Engineer: The target is the Babesia coenzyme Q-binding protein COQ10 START domain-containing protein.

Target sequence: MFKGCKLLFSAKPFHHTTAQLVTVPIDLVYSTVLDVPSYSRFLPWCKRSQWIGEQNLCESSPLCGNRMASLAVDFKIFKESYTSNVSFEHCRYIKAVAADSDLFDTLDTVWEFKSQGDNTLIDFYITFKFHRELYQAISSSLGHMLTATMLEHFVKECHRCHRRQRLTQ

Starting antibody Fv, numbered sequentially along each chain: VH: EVQLVESGGGLVQPGGSLRLSCAASGFTFSLDKDHWVRQAPGKGLEWVGAIIAYYSYTNYADSVKGRFTISADTSKNTAYLQMNSLRAEDTAVYYCARFVISPDDKLTVYWGQGTLVTVSS VL: DIQMTQSPSSLSASVGDRVTITCRASQVISSLLAWYQQKPGKAPKLLIYAASKLQSGVPSRFSGSGSGTDFTLTISSLQPEDFATYYCQQFYDSGWTFGQGTKVEIK

All structures and binding changes here are computed predictions, not laboratory measurements.

Is the interaction likely to be reinforced by heavy-chain Asp105→Asn?

Analyst: No, it is likely left as is. This CDR-H3 residue still rests against target Arg132 and now reaches Leu134, so its negative charge seems dispensable. The starting design remains the running best.

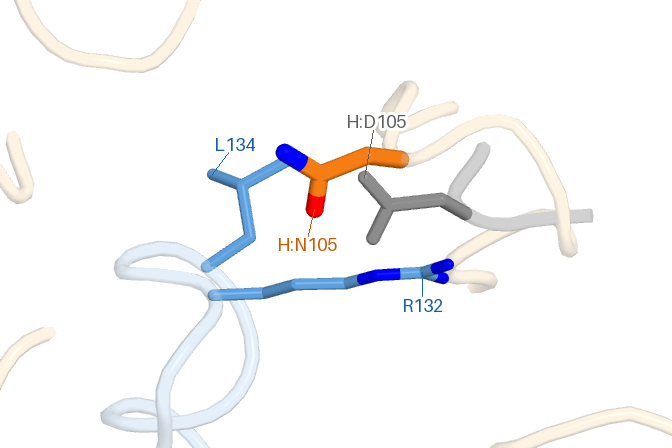
Heavy-chain Asp105→Asn, with the old side chain gray, the new one orange, and target Arg132 and Leu134 blue. These views use one predicted model apiece and draw its polar contacts as dashes; a bond that most other predictions lack is treated as absent in the text.

Engineer: Does heavy-chain Leu31→Ile/Ile52→Leu improve or worsen binding?

Analyst: It improves predicted binding and becomes the running best. In CDR-H1, Leu31 lies against target Ile77 and Ile138, whereas Ile31 only grazes Ile77. In CDR-H2, Leu52 keeps a faint contact with target Ser141 and adds one with Ile77. Light-chain Val28 and Tyr92 pick up target Phe9 and Gln136, respectively. The benefit may be indirect, and neither edit can take sole credit.

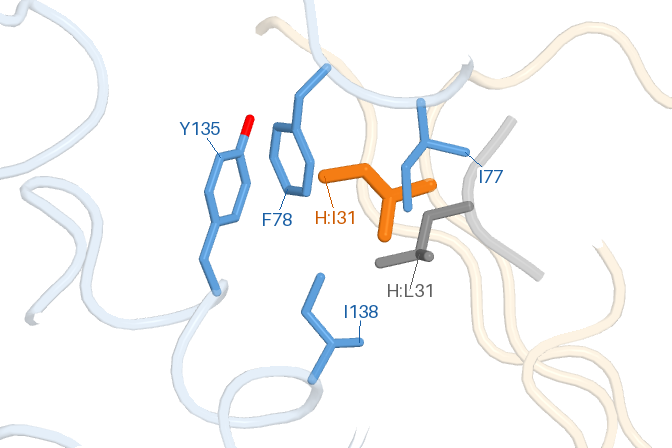
Heavy-chain Leu31→Ile beside target Ile77, Phe78, Tyr135 and Ile138.

Engineer: Which direction does binding move with heavy-chain Ile31→Glu?

Analyst: Downward in the prediction, so Ile31 stays. Glutamate only brushes target Lys76 and Ile77, forming no salt bridge. A charge probably sits poorly beside the nonpolar Ile77.

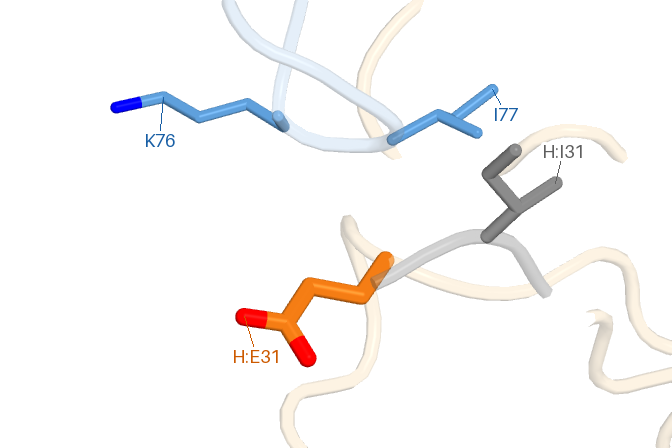
Heavy-chain Ile31→Glu near target Lys76 and Ile77, with the old binder overlaid on the new pose.

Engineer: How would you rate heavy-chain Lys33→Met for affinity?

Analyst: Positive, by prediction, and it joins the running best. This CDR-H1 position trades a hydrogen bond to target Ser141 for packing against Ile138. A flexible, uncharged chain plausibly suits that hydrophobic helix residue, even though heavy-chain Leu107 and light-chain Tyr49 lose target Leu134.

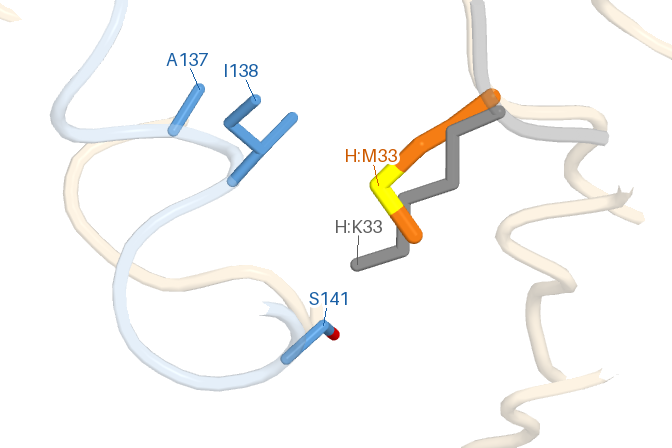
Heavy-chain Lys33→Met beside target Ala137, Ile138 and Ser141.

Engineer: Is heavy-chain Thr58→Ala an upgrade?

Analyst: Yes, a predicted upgrade, and it carries forward. Neither residue holds a steady contact, but neighboring Asn59 gains a hydrogen bond to target Ser141, light-chain Ser94 gains one to Ser140, and heavy-chain Asp105 meets Leu134. The smaller side chain may let CDR-H2 settle differently.

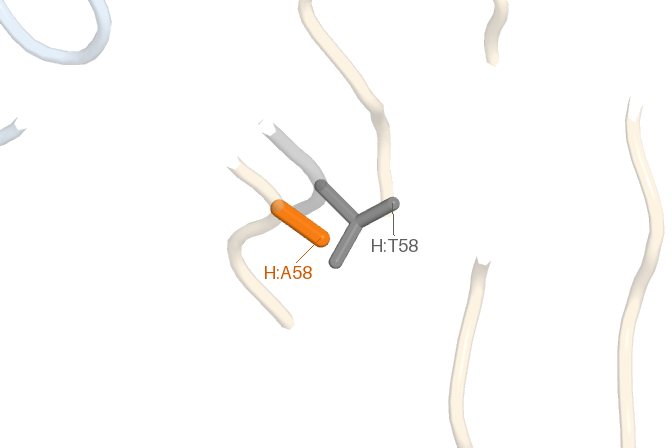
Heavy-chain Thr58→Ala, with no target residue close enough to draw.

Engineer: Is heavy-chain Tyr55→Ile/Lys106→Trp likely to reinforce the interaction?

Analyst: No, it is likely unchanged, and neither edit is kept. Tyr55 in CDR-H2 contacts target Phe75 and Met145 and hydrogen-bonds to the Phe75 backbone. Isoleucine loses that bond but packs against Leu142 and Met145, which may compensate. In CDR-H3, Trp106 merely skims target Leu134, as lysine does.

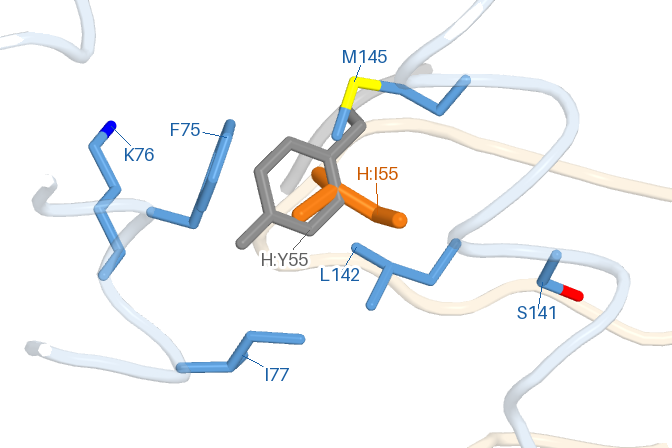
Heavy-chain Tyr55→Ile near target Phe75, Leu142 and Met145.

Engineer: Is binding better or worse with light-chain Tyr92→Trp/Ser94→Gly?

Analyst: Worse in the model, so both are dropped. In CDR-L3, Trp92 retains target Ala11 and Gln136, but swaps tyrosine's hydrogen bond to the Lys12 backbone for packing there and a backbone bond to Gln136. Gly94 loses serine's hydrogen bonds to target Ala137, Ser140 and Ser141. The missing hydroxyls are a plausible cause, though their effects cannot be separated.

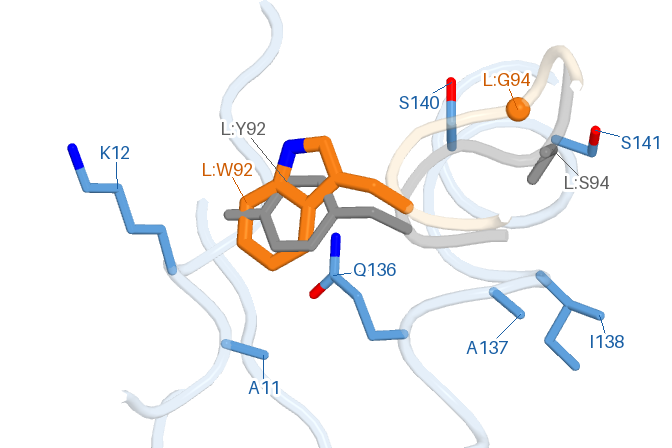
Light-chain Tyr92→Trp/Ser94→Gly near target Ala11, Lys12, Gln136, Ser140 and Ser141.

Engineer: Where does binding go with heavy-chain Ser56→Gly?

Analyst: Nowhere; the prediction stays flat, and Ser56 remains. This CDR-H2 position makes no lasting target contact either way, so there seems little to lose.

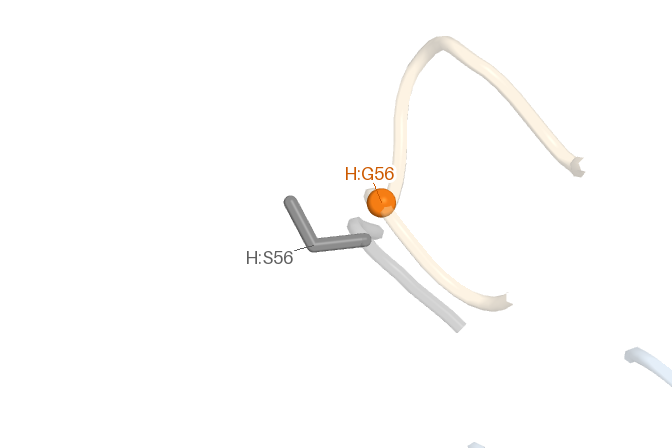
Heavy-chain Ser56→Gly, with no target residue close enough to draw.

Engineer: Is heavy-chain Asp105→Ile positive, negative or null for affinity?

Analyst: Negative, most likely, so Asp105 stays. Isoleucine adds target Arg132 and Tyr135 to the existing Leu134 contact, but light-chain Ser30 loses target Phe9 and Ala11, and Tyr92 also loses Ala11. Since asparagine is tolerated, the trouble may be branched, nonpolar bulk shifting the pose.

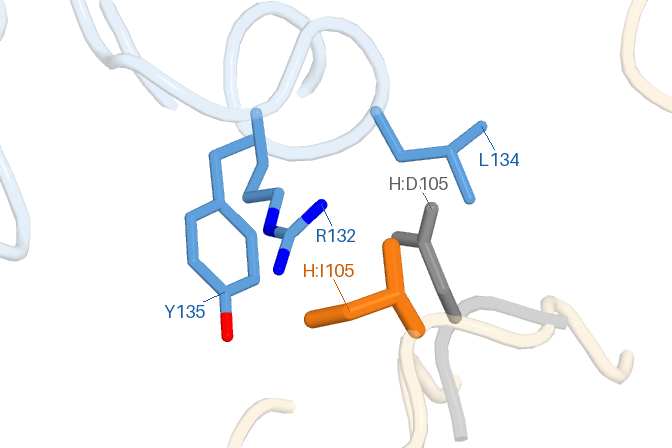
Heavy-chain Asp105→Ile beside target Arg132, Leu134 and Tyr135.

Engineer: Would heavy-chain Tyr57→Phe be an upgrade?

Analyst: No, a large predicted downgrade, and it is discarded. The CDR-H2 ring leaves target Ser141, His144 and Met145 for Leu146 and Thr149, while light-chain Ser94 loses its bonds to Ser140. The hydroxyl may help position the ring, although the contacts show no hydrogen bond to explain this.

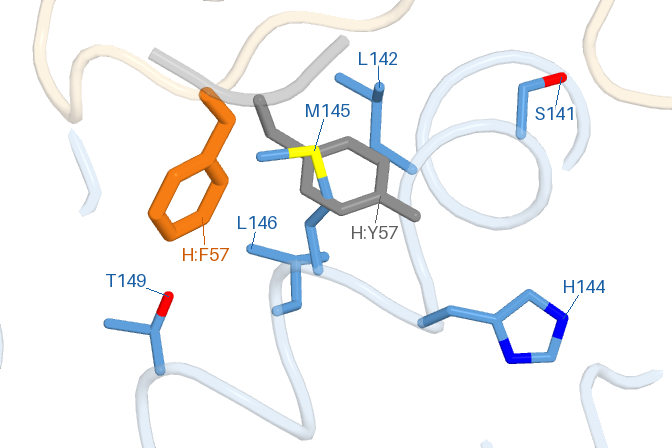
Heavy-chain Tyr57→Phe near target Ser141, His144, Met145, Leu146 and Thr149.

Engineer: Should heavy-chain Ile101→Val strengthen the interaction?

Analyst: No, it is expected to stay about the same, and Ile101 is retained. Both side chains reach from CDR-H3 to target Leu134 and Tyr135, so the extra carbon appears unnecessary.

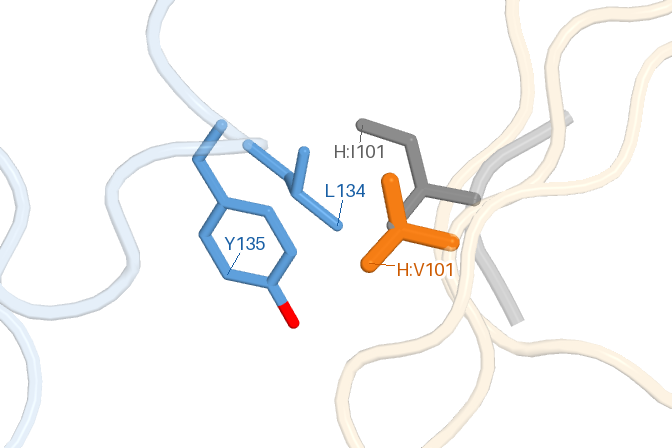
Heavy-chain Ile101→Val beside target Leu134 and Tyr135.

Engineer: Does heavy-chain Met33→Tyr help or hurt binding?

Analyst: It hurts predicted binding, so Met33 stays. Tyrosine still meets target Ile138, but heavy-chain Ile31 loses Phe78, heavy-chain Asn59 its bond to Ser141, and light-chain Ser94 its bond to Ala137. The rigid ring may crowd a space that methionine can bend into.

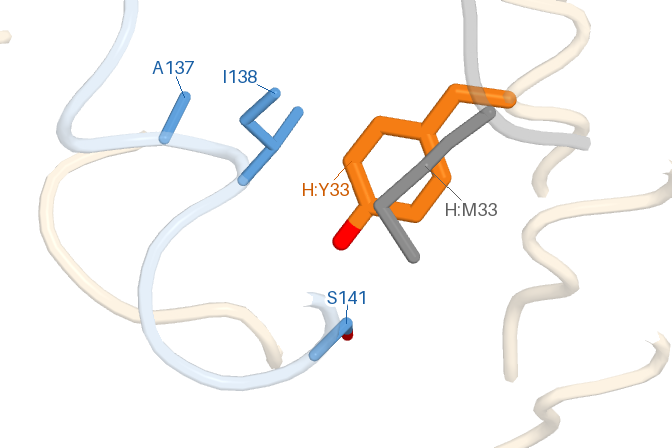
Heavy-chain Met33→Tyr beside target Ala137, Ile138 and Ser141.

Engineer: Which way does heavy-chain Phe99→Leu move binding?

Analyst: Upward in the model, giving a new running best. This CDR-H3 position keeps its contact with target Ala137, perhaps fitting more snugly with less bulk. Heavy-chain Leu107 regains target Leu134 as heavy-chain Asp105 and light-chain Leu32 lose it. Light-chain Ser30 reaches target Ser10, and Tyr92 adds a backbone bond to Gln136.

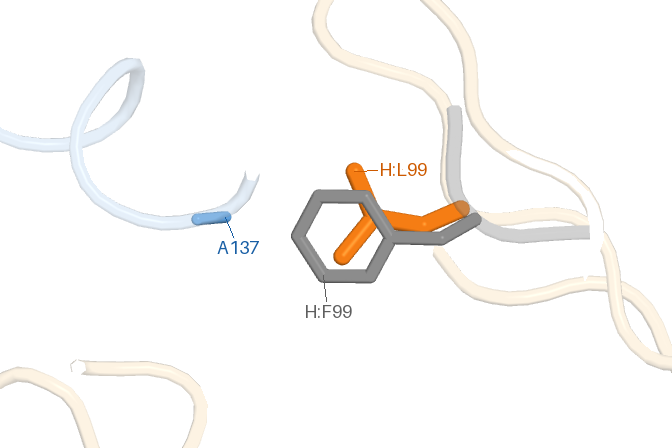
Heavy-chain Phe99→Leu beside target Ala137.

Engineer: How does heavy-chain Leu107→Lys rate for affinity?

Analyst: Negative, most likely, so Leu107 remains. Lysine abandons this CDR-H3 contact with target Leu134, presumably because a charged chain suits it poorly. Heavy-chain Leu99 also loses target Ala137, and Pro103 loses its backbone bond to Arg132.

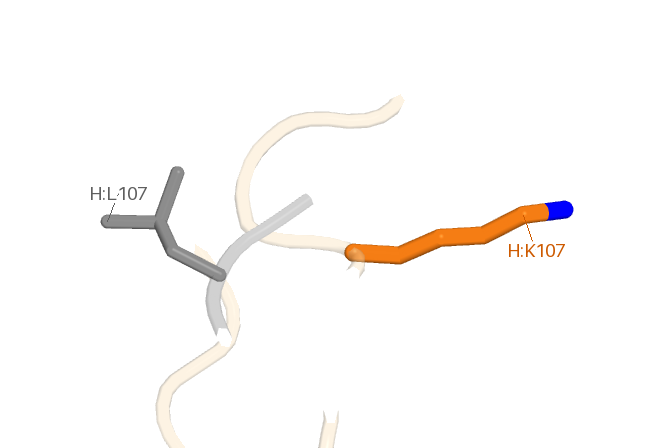
Heavy-chain Leu107→Lys, with the old binder overlaid on the new pose and no target residue close enough to draw.

Engineer: Does heavy-chain Tyr55→Arg count as an upgrade?

Analyst: No, a predicted downgrade, and Tyr55 stays. In the running best, it nestles among target Phe75, Ile77, Leu142 and Met145 and bonds to the Phe75 backbone. Arginine holds none of these contacts. Together with the earlier isoleucine design, this suggests the patch needs hydrophobic packing more than that bond.

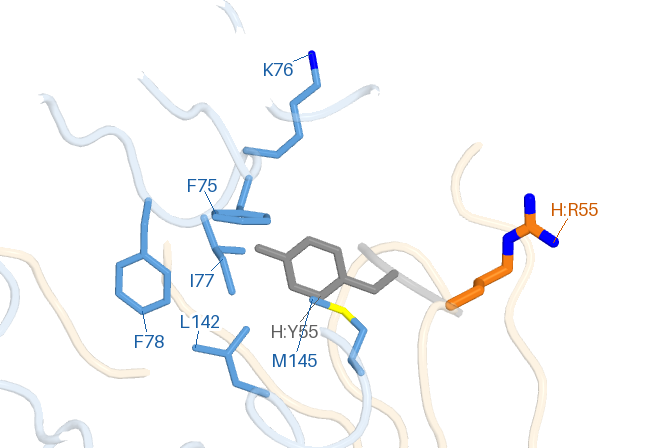
Heavy-chain Tyr55→Arg near target Phe75, Ile77, Leu142 and Met145.

Engineer: Is the interaction likely to be reinforced by heavy-chain Leu52→Pro/light-chain Ser30→Asp?

Analyst: No, it is likely undermined severely, and both are rejected. Heavy-chain Leu52 by now packs against target Ile138, Ser141 and Leu142, while proline only grazes Ser141. In CDR-L1, Asp30 bonds to the target Ala11 backbone but loses serine's bonds to Phe9 and Glu133, and puts a negative charge near that glutamate. Lost packing, repulsion or both could be responsible.

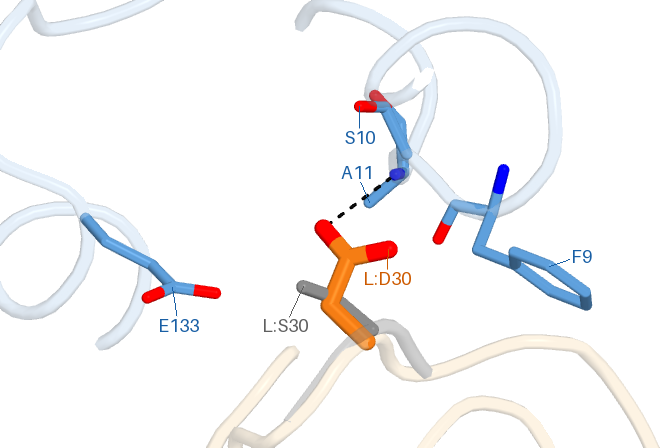
Light-chain Ser30→Asp near target Phe9, Ser10, Ala11 and Glu133.

Engineer: Does light-chain Tyr92→Gln/Ser94→Asp improve or worsen binding?

Analyst: It worsens predicted binding, so neither is kept. Gln92 gives up target Ala11 and the bonds to Lys12 and Gln136. Asp94 holds target Ser141 but loses the bonds to Ala137, Ile138 and Ser140, perhaps because a carboxylate cannot donate to backbone carbonyls. Either edit could be at fault.

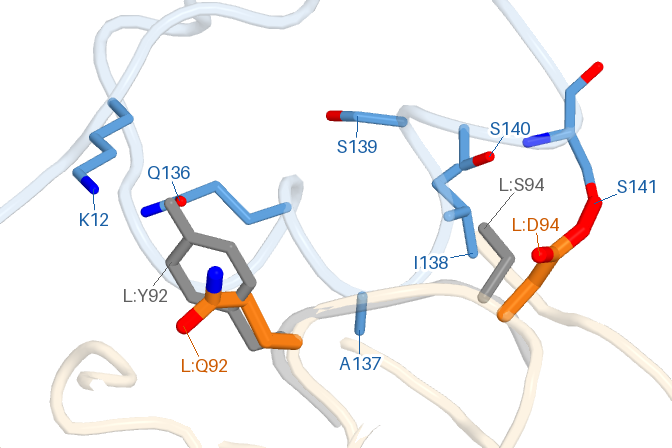
Light-chain Tyr92→Gln/Ser94→Asp near target Lys12, Gln136, Ala137, Ser140 and Ser141.

Engineer: Which design is best overall?

Analyst: The one carrying heavy-chain Leu31→Ile/Lys33→Met/Ile52→Leu/Thr58→Ala/Phe99→Leu. It is predicted to bind far better than the start, with a confidently modelled interface.

Its sequence is: VH: EVQLVESGGGLVQPGGSLRLSCAASGFTFSIDMDHWVRQAPGKGLEWVGAILAYYSYANYADSVKGRFTISADTSKNTAYLQMNSLRAEDTAVYYCARLVISPDDKLTVYWGQGTLVTVSS VL: DIQMTQSPSSLSASVGDRVTITCRASQVISSLLAWYQQKPGKAPKLLIYAASKLQSGVPSRFSGSGSGTDFTLTISSLQPEDFATYYCQQFYDSGWTFGQGTKVEIK

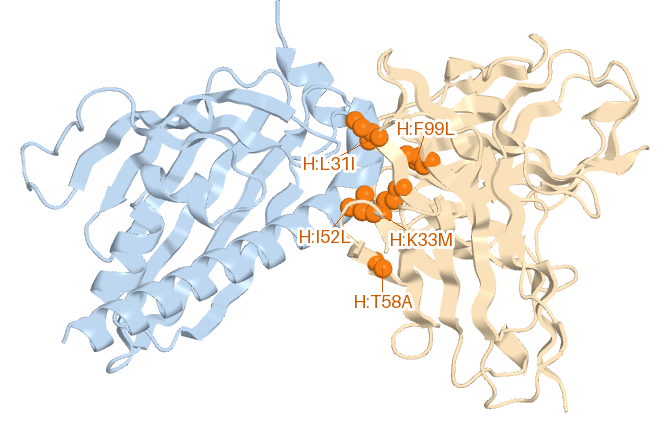
The final complex, with the target pale blue, the binder pale orange and the changed side chains as orange spheres.

Engineer: What does this target want from a binder?

Analyst: The predictions favor hydrophobic cover along its helical residues from Leu134 to Met145 and the loop from Phe75 to Phe78. On the heavy chain, that means moderately sized nonpolar side chains at 31, 33, 52, 99, 101 and 107, a hydrophobic residue such as tyrosine at 55, and specifically tyrosine at 57. Alanine is preferred to threonine at 58, and aspartate or asparagine suits 105.

On the light chain, they favor keeping the hydrogen bonds of Ser30 to target Phe9 and Glu133, Tyr92 to Lys12 and Gln136, and Ser94 around Ser140 and Ser141, though these positions change only in paired edits.

They disfavor charges at heavy-chain 31, 33, 55 and 107, aromatic bulk at 33 and 99, isoleucine at 105 and phenylalanine at 57. More tentatively, avoid proline at heavy-chain 52 and an acidic side chain facing target Glu133.